Nanobody mutations against a Corallococcus DUF4168 protein

A tyrosine on one helix of the target, a DUF4168 domain-containing protein from Corallococcus, lies against three hydrophobic side chains of the starting nanobody. Around it is a largely helical surface that mixes nonpolar residues with lysines and glutamates. All structures and binding changes here are computational predictions, not experimental observations.

Target sequence: MAGVNGVGGGGNVQQTRSSGSSEAEKTQVYKDALGSAVNQLAKDKGSVRYLGDSRIEKMKTKVNDEMAKFMQANPNATKEEIKAQADKVISKHQGNTLFEKIRDDNFFNNLMKRRKELLSDMWG

Starting nanobody: DVQLQESGGGLVQAGGSLRLSCAASGSIFSFFERGWWRQAPGKEREFVARILLFGSTELADSVKGRFTISIDSAENTLALQMNRLKPEDTAVYYCFAEDFRDYWGQGTQVTVSS

Predicted complex (target, then binder):
């Protein structure tokens, strides 16, 4: 007689590493700050104001690099200092990224205007 | 999307060594963490080792002194050097990375015979 096992999934409680180290907590502070900024930028998705996935990824890399240098120079930085520095670095690179987008969009629009003018002159 | 692919698994005698590699389709440096987890038959997936964004490493107590985790920046790969392997290390080993989303490889089998 085959028994019905109503508790077949209860035997394997996996021990997982759940507690953070001091370094994991510092990383989480930075992750939260960057995540908040990226989430805010994502609200523009689908509009002409959206920076674009590629520019956002490049921005994240630049922020990561600058924050890594900060942490190397300041190994004893507190969570509060890390948060303040992260906000400053993120704001700087968001601004730079927006400027680059505006510049690129203006360059492209001028190219398209010039091409349209050239085609109009040819067929006139 | 990021794709992770493990290699280097296989069958090895107790006391032997293996080196696992994980290739990433995006920059391995862009993650908040990257590391290795493993799952033995009939058990839950468990943490093995990780490297945090700012460079510190963490290893599970059961592998400290035997395993080493590293990044090869030139090859854009994450590596796990496993020395003095024991039958208890037999598992499927998964590459893991996190960048607001969790990314997992498909796993590579490591079998340590007594």
């Amino acid at each position: 007689m085959a028994g019905v096992n109503g508790v077949g999934g209860g035997g394997n409680v996996q021990q997982t590493r759940s507690s953070g180290s001091s370094e994991a907590e510092k990383t989480q502070v930075y992750k939260d700050a960057l995540g908040s900024a990226v989430n805010q930028l994502a609200k523009d998705k689908g509009s002409v104001r959206y920076l674009g996935d590629s520019r956002i990824e490049k921005m994240k890399t630049k922020v990561n690099d600058e924050m890594a240098k900060f942490m190397q120079a300041n190994p004893n930085a507190t969570k509060e200092e890390i948060k303040a520095q992260a906000d400053k670095v993120i704001s700087k690179h968001q601004g730079n990224t927006l400027f680059e987008k505006i510049r690129d969009d203006n360059f492209f629009n001028n190219l398209m205007k010039r091409r349209k003018e050239l085609l109009s002159d040819m067929w006139g | 999307d990021v794709q992770l692919q493990e290699s280097g698994g296989g069958l090895v005698q107790a006391g032997g060594s293996l080196r696992l590699s994980c290739a990433a389709s995006g920059s391995i440096f862009s993650f908040f963490e990257r590391g290795w987890w493993r799952q033995a038959p009939g058990k839950e997936r468990e943490f093995v080792a990780r490297i945090l964004l700012f460079g510190s490493t963490e290893l599970a107590d059961s592998v400290k002194g035997r395993f080493t985790i590293s990044i090869d920046s030139a090859e854009n790969t994450l590596a796990l050097q496993m020395n003095r392997l024991k039958p208890e290390d037999t598992a499927v080993y998964y590459c893991f990375a996190e960048d607001f989303r969790d990314y997992w490889g498909q796993g590579t089998q490591v079998t340590v015979s007594s």

Numbering runs sequentially along each chain and follows no antibody scheme. The target's tyrosine is Y30, and the binder meets it with F32 in CDR1 and L53 and F54 in CDR2. Each design is made from, and compared with, the current lead, initially the starting nanobody.

Design 1 combines S30R in CDR1, S56W in CDR2 and F100Y in CDR3, and is predicted to stabilize the complex. Where S30 only grazes target N64, R30 forms a salt bridge with target E57, though near the like-charged K60. W56 extends the contact with target E23 to S19 and G20. Y100 lets go of target L34 but stays against K31 and G35 and hydrogen bonds to their backbone. The pose shifts, and binder E98 stops packing against K31. This comparison cannot divide the credit, and all three mutations enter the current lead.

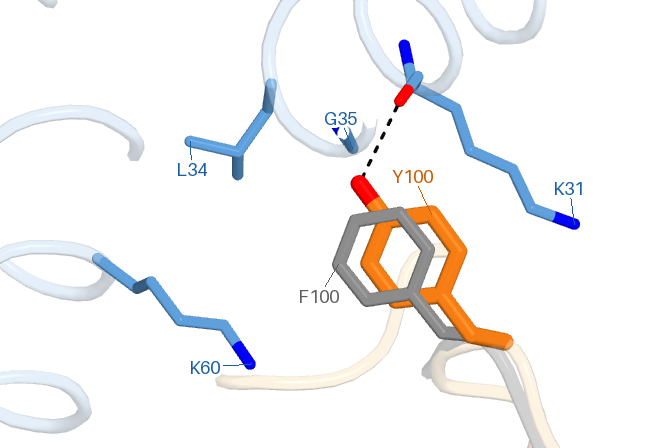
F100Y beside target K31, L34 and G35, with the old side chain gray, the new one orange and target residues blue. In every panel, a dashed line is a polar contact in that particular model; the text goes by what most predictions agree on, which may be fewer bonds.

Design 2, with L53I, F54I and Y100N, is predicted to destabilize the complex severely. In the current lead, L53 touches target Y30 and N64, F54 sits among target Y30, M67, A68 and M71, and Y100 holds the K31 and G35 backbone. The variant has no reliable pose. Losing two aromatic rings is a plausible cause, but the mutations are not separated.

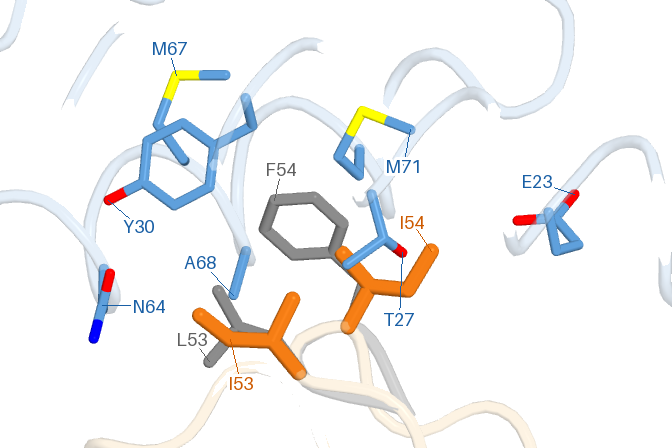
F54I and L53I laid onto the earlier pose, near target Y30, N64, M67 and M71.

Design 3 makes F54G alone, which is predicted to destabilize the complex. Glycine gives up the ring's contacts with target Y30 and M67 and only skims A68, M71 and Q72. As the binder shifts, its L53 reaches target A68 and its D99 moves away from the like charge of target E57, apparently too little to repay the lost hydrophobic packing.

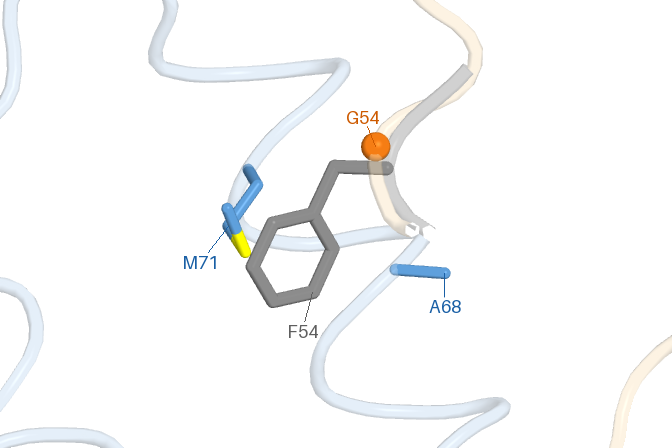
F54G near target A68 and M71, with the old binder laid onto the new pose.

For design 4, the set L53F, E98D and Y100R is predicted to destabilize the complex greatly. It enlarges the residue against target Y30, shortens the CDR3 acid paired with target K31, and puts a positive charge at a position touching that lysine. Any of these could hurt, and no dependable pose emerges to tell them apart.

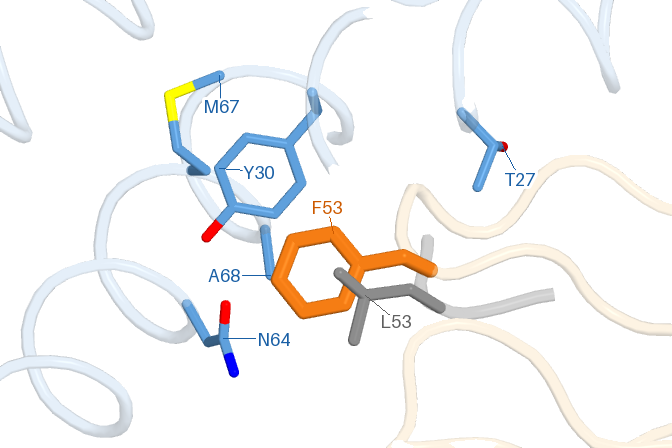
L53F with target T27, Y30, N64, M67 and A68.

Design 5 carries F32T and is predicted to destabilize the complex strongly. F32 spans target Y30, K31 and L34, neighbors on a helix. The variant cannot be placed with confidence, but a small polar threonine probably cannot cover that surface.

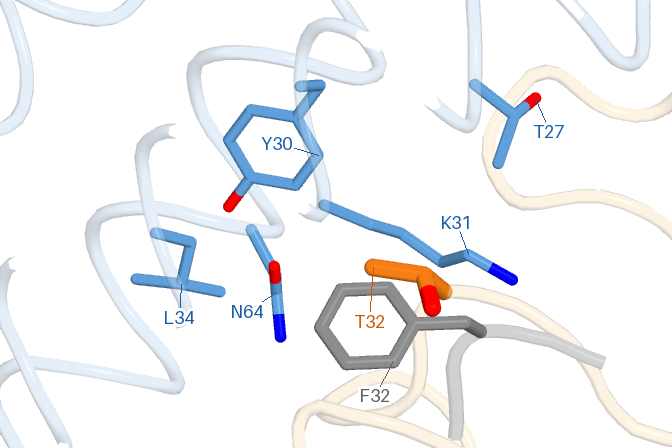
F32T beside target Y30, K31 and L34.

Design 6, the reversion R30S, is predicted to destabilize the complex sharply. The salt bridge to target E57 disappears, the pose shifts, and serine merely brushes target N64 and D65. This isolates one mutation from design 1: with W56 and Y100 present, the arginine matters, presumably because pairing with E57 outweighs the nearness of target K60.

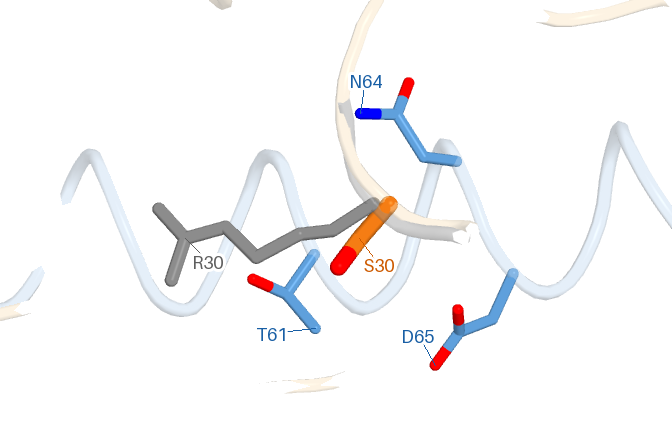
R30S near target T61, N64 and D65, with the old binder laid onto the new pose.

Design 7 introduces E58S in CDR2 and is predicted to stabilize the complex. Although E58 hydrogen bonds to target S21 in the starting nanobody, it has no persistent partner by this stage, and neither does serine. The pose shifts, but the contacts do not explain the gain. S58 joins the current lead.

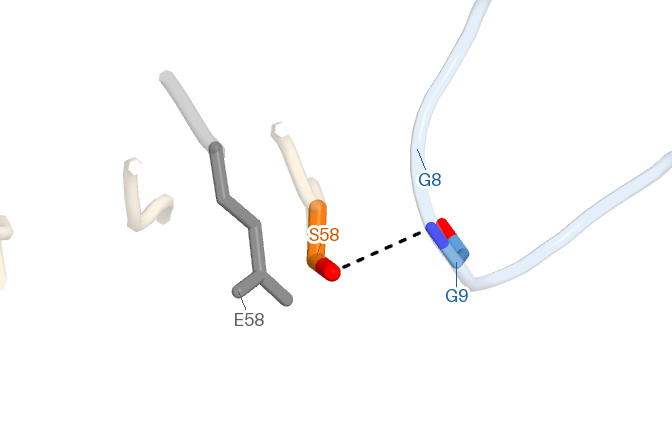
E58S with target G8 and G9.

In design 8, F54Y is predicted to destabilize the complex by a wide margin. The current lead's F54 nestles among target T27, Y30, M67, A68 and M71. With tyrosine the binder takes a different pose, in which the residue hydrogen bonds to target E23 and, through its backbone, Q72. It keeps A68 and M71 but leaves T27, Y30 and M67. The likely reading is that the original nonpolar niche cannot accommodate a hydroxyl.

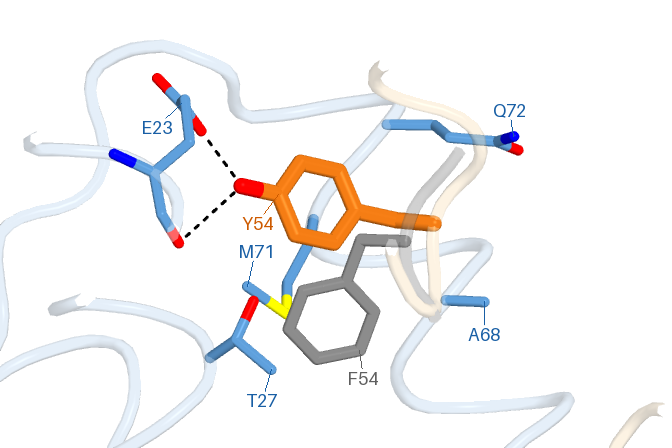
F54Y near target E23, A68, M71 and Q72, with the old binder laid onto the new pose.

Design 9 alters CDR2 with R50T, G55Y and T57H, together predicted to destabilize the complex severely. None of the original residues holds a lasting target contact and the variant has no trustworthy pose, so contacts offer no explanation. Glycine permits backbone angles that other residues resist, making a distorted loop one possibility.

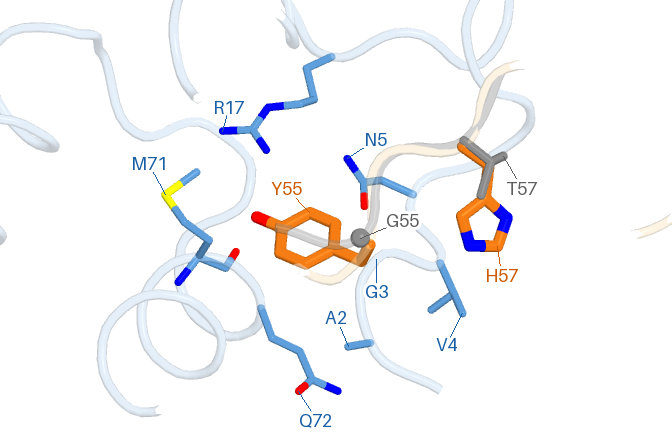
G55Y and T57H laid onto the earlier pose, near target A2, R17, M71 and Q72.

W56L, T57Q and L59T make up design 10, which is predicted to destabilize the complex greatly. Of these CDR2 residues only W56 consistently touches the target, now at E23, K26 and M71. Loss of its broad ring is the natural suspect, though the mutation is not isolated and the variant's placement is uncertain.

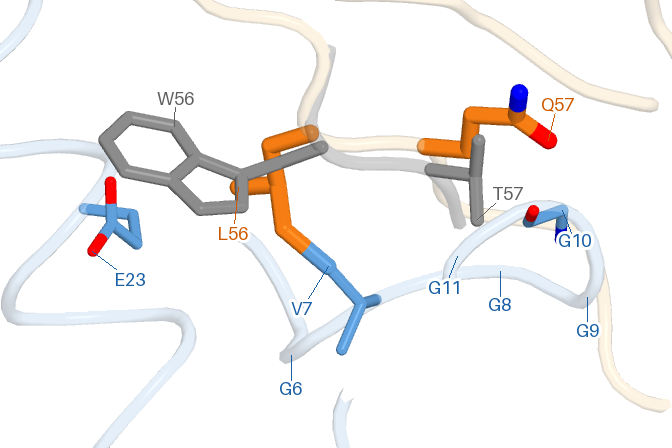
W56L and T57Q with target E23 and the stretch from G6 to G11.

Design 11 is F32Y, and it is predicted to destabilize the complex strongly. The phenylalanine rests on target Y30, K31 and L34, while the tyrosine variant finds no convincing pose. Taken with F32T, this suggests that the position needs bulk without a polar group.

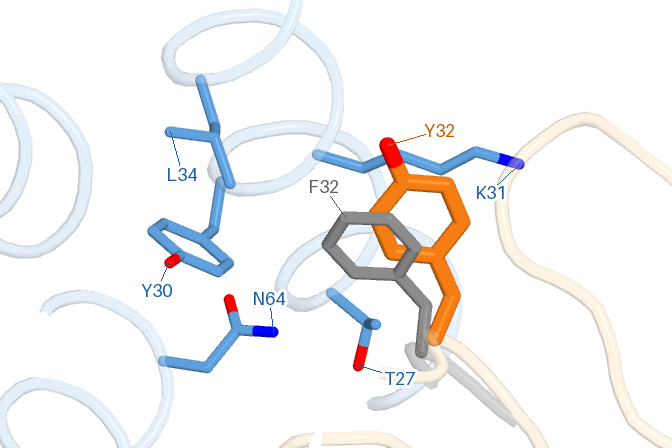
F32Y laid onto the earlier pose, beside target Y30, K31 and L34.

With F54S, design 12 is predicted to destabilize the complex heavily. Serine has little to offer the patch around target Y30, M67 and M71 that the ring covers, and no reliable pose results. The penalty exceeds that for glycine, perhaps because burying a hydroxyl is costly, although the two designs come from different leads.

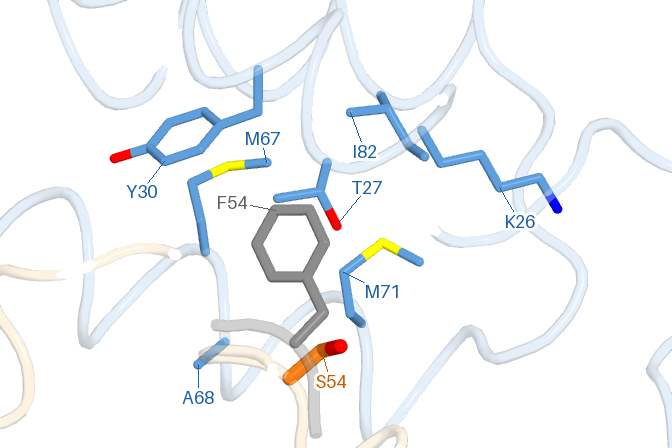
F54S laid onto the earlier pose, among target Y30, M67, A68 and M71.

Design 13 makes L53V, which is predicted to stabilize the complex. Valine keeps the leucine's partners, target Y30 and N64, while the pose shifts and binder F54 loses touch with target T27 and A68. The shorter side chain may let the loop seat more comfortably, but no new contact accounts for the gain. V53 is carried into the current lead.

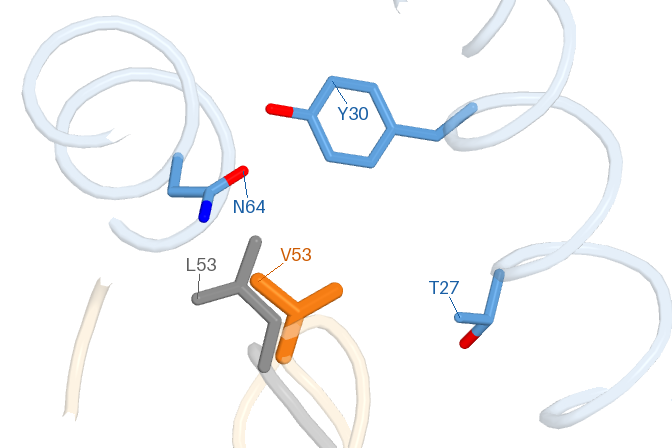
L53V near target T27, Y30 and N64, with the old binder laid onto the new pose.

Design 14, L52M in CDR2, is predicted to leave the stability of the complex about the same. Leucine lies against target E23, whereas methionine, in a shifted pose, just reaches target T27. The leucine's contact seems to contribute little. The current lead keeps L52.

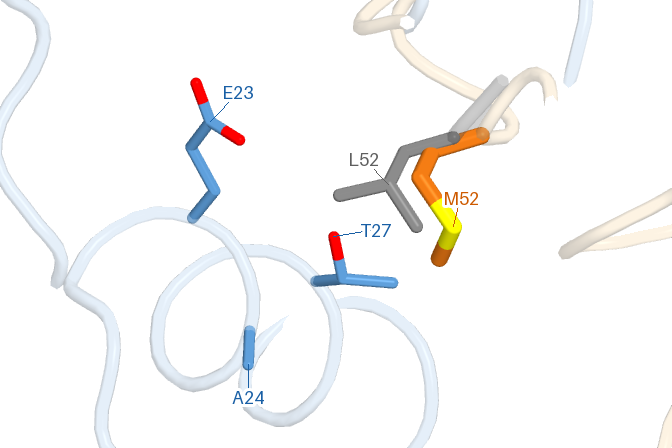
L52M beside target E23, A24 and T27.

Design 15 brings together R30K, F32L and Y100R and is predicted to destabilize the complex sharply. K30 preserves the salt bridge to target E57 and a backbone hydrogen bond to N64. L32 retains target Y30 and K31 but loses L34, and R100 trades the hydrogen bonds and packing at K31 and G35 for glancing contact with target V38, N39 and K60. The shifted pose brings binder L52 onto target T27 and pairs binder D99 with K60, without making up the loss. The contacts point toward positions 32 and 100, though neither is isolated.

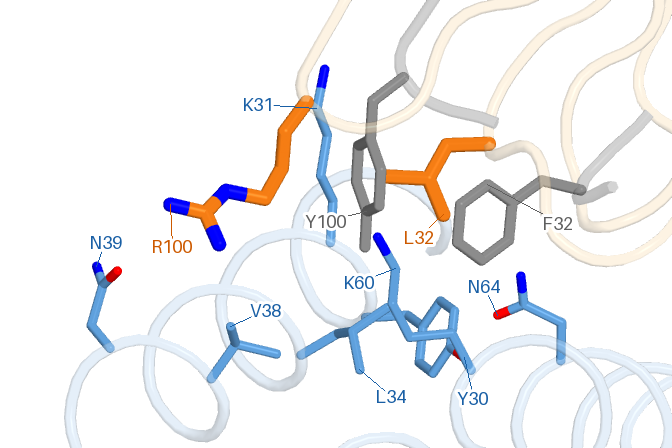
F32L and Y100R with target Y30, K31, L34, V38, N39 and K60.

In design 16, F54V is predicted to destabilize the complex severely. F54 now contacts target Y30, M67 and M71, and the valine variant has no dependable pose. Being hydrophobic appears insufficient without the reach of the ring.

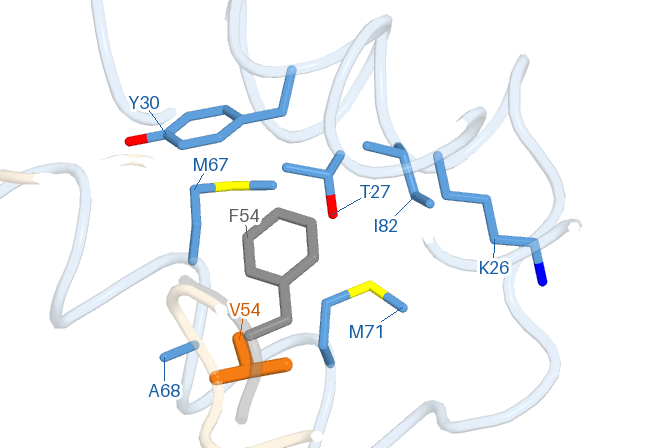
F54V laid onto the earlier pose, among target Y30, M67 and M71.

Design 17 carries Y100T alone and is predicted to destabilize the complex greatly. Tyrosine both lies against target K31 and G35 and hydrogen bonds to their backbone; threonine does neither and only grazes target K60. Binder R30 gains packing against target E57 as the pose moves, but a hydroxyl on so short a side chain seems no substitute for tyrosine.

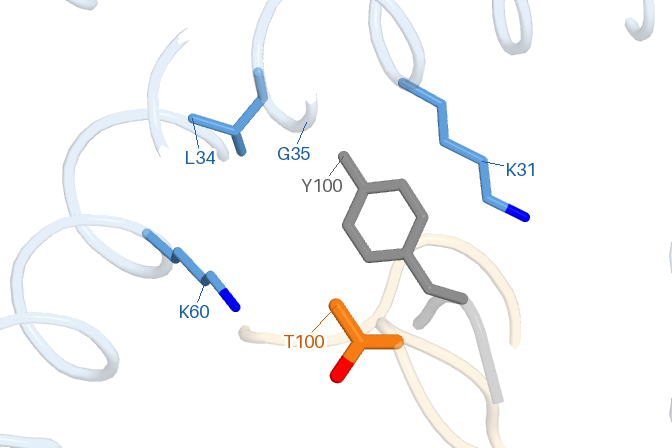
Y100T with target K31, L34, G35 and K60.

F54I, now by itself in design 18, is predicted to destabilize the complex strongly. The ring against target Y30, M67 and M71 is removed, and the variant cannot be placed reliably. Isoleucine is larger than valine, but both are branched near the backbone and lack the flat face this patch appears to prefer.

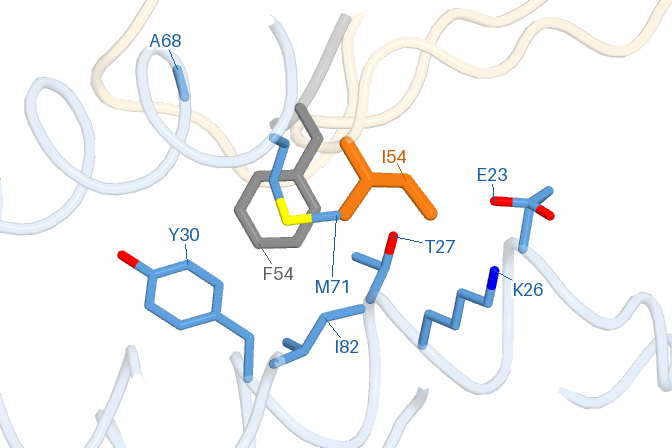
F54I among target T27, Y30, A68, M71 and I82.

Design 19 introduces L52R, with essentially no predicted change in the stability of the complex. Arginine keeps the contact with target E23 and adds A24 in a shifted pose, but forms no salt bridge with the glutamate. As with methionine, the position looks tolerant, and the current lead stands.

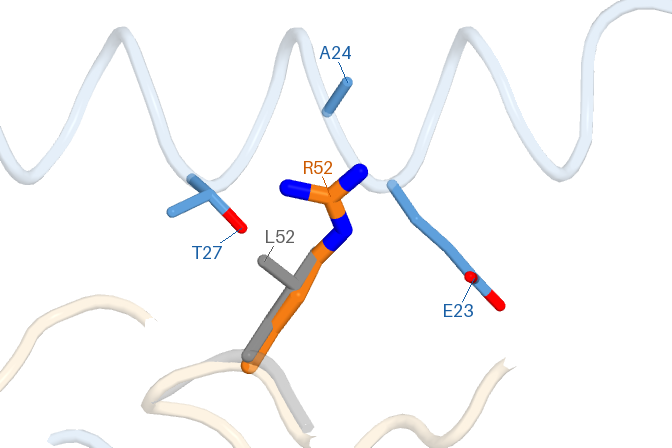
L52R beside target E23, A24 and T27.

The best design overall is design 13, carrying S30R, L53V, S56W, E58S and F100Y. Together these mutations are predicted to stabilize the complex greatly relative to the start, and the interface is modelled with confidence.

Final nanobody: DVQLQESGGGLVQAGGSLRLSCAASGSIFRFFERGWWRQAPGKEREFVARILVFGWTSLADSVKGRFTISIDSAENTLALQMNRLKPEDTAVYYCFAEDYRDYWGQGTQVTVSS

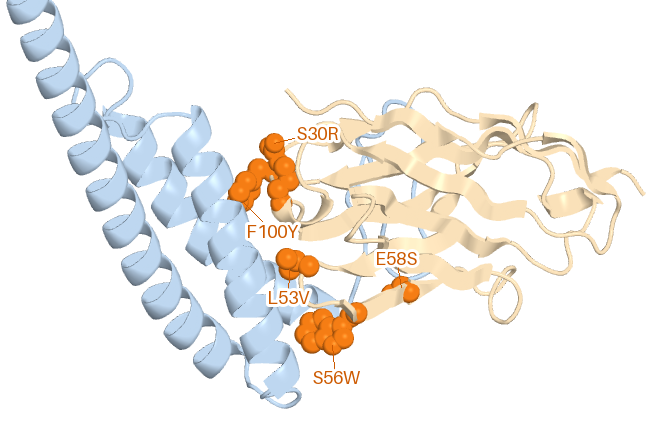
The whole final complex, with the target pale blue, the binder pale orange and side chains that differ from the start as orange spheres.

The predictions favor a binder that surrounds target Y30 with closely fitted nonpolar side chains. Phenylalanine at binder position 54 links Y30 to M67 and M71, and is preferred over glycine, serine, valine, isoleucine and tyrosine. Phenylalanine at 32 covers target Y30, K31 and L34, and is preferred over threonine and tyrosine. At 53, against target Y30 and N64, compact valine does better than leucine.

Around that core, they favor arginine at binder position 30 to pair with target E57, and tyrosine at 100 to reach the backbone of target K31 and G35. Tryptophan at 56 covers target E23, K26 and M71, though it is never changed alone. The final model also has salt bridges from binder E98 to target K31 and from binder E33 to target R17, whose separate worth is untested. Serine is favored over glutamate at binder position 58 for reasons the contacts leave open, and 52 accepts leucine, methionine or arginine.

The predictions argue against shrinking the binder's aromatic residues at 32, 54 and 100, adding a hydroxyl to either core phenylalanine, or removing the positive side chain at 30. They also counsel care with CDR2 residues that have no steady target contact, since changing 50, 55 and 57 together is predicted to destabilize the complex severely.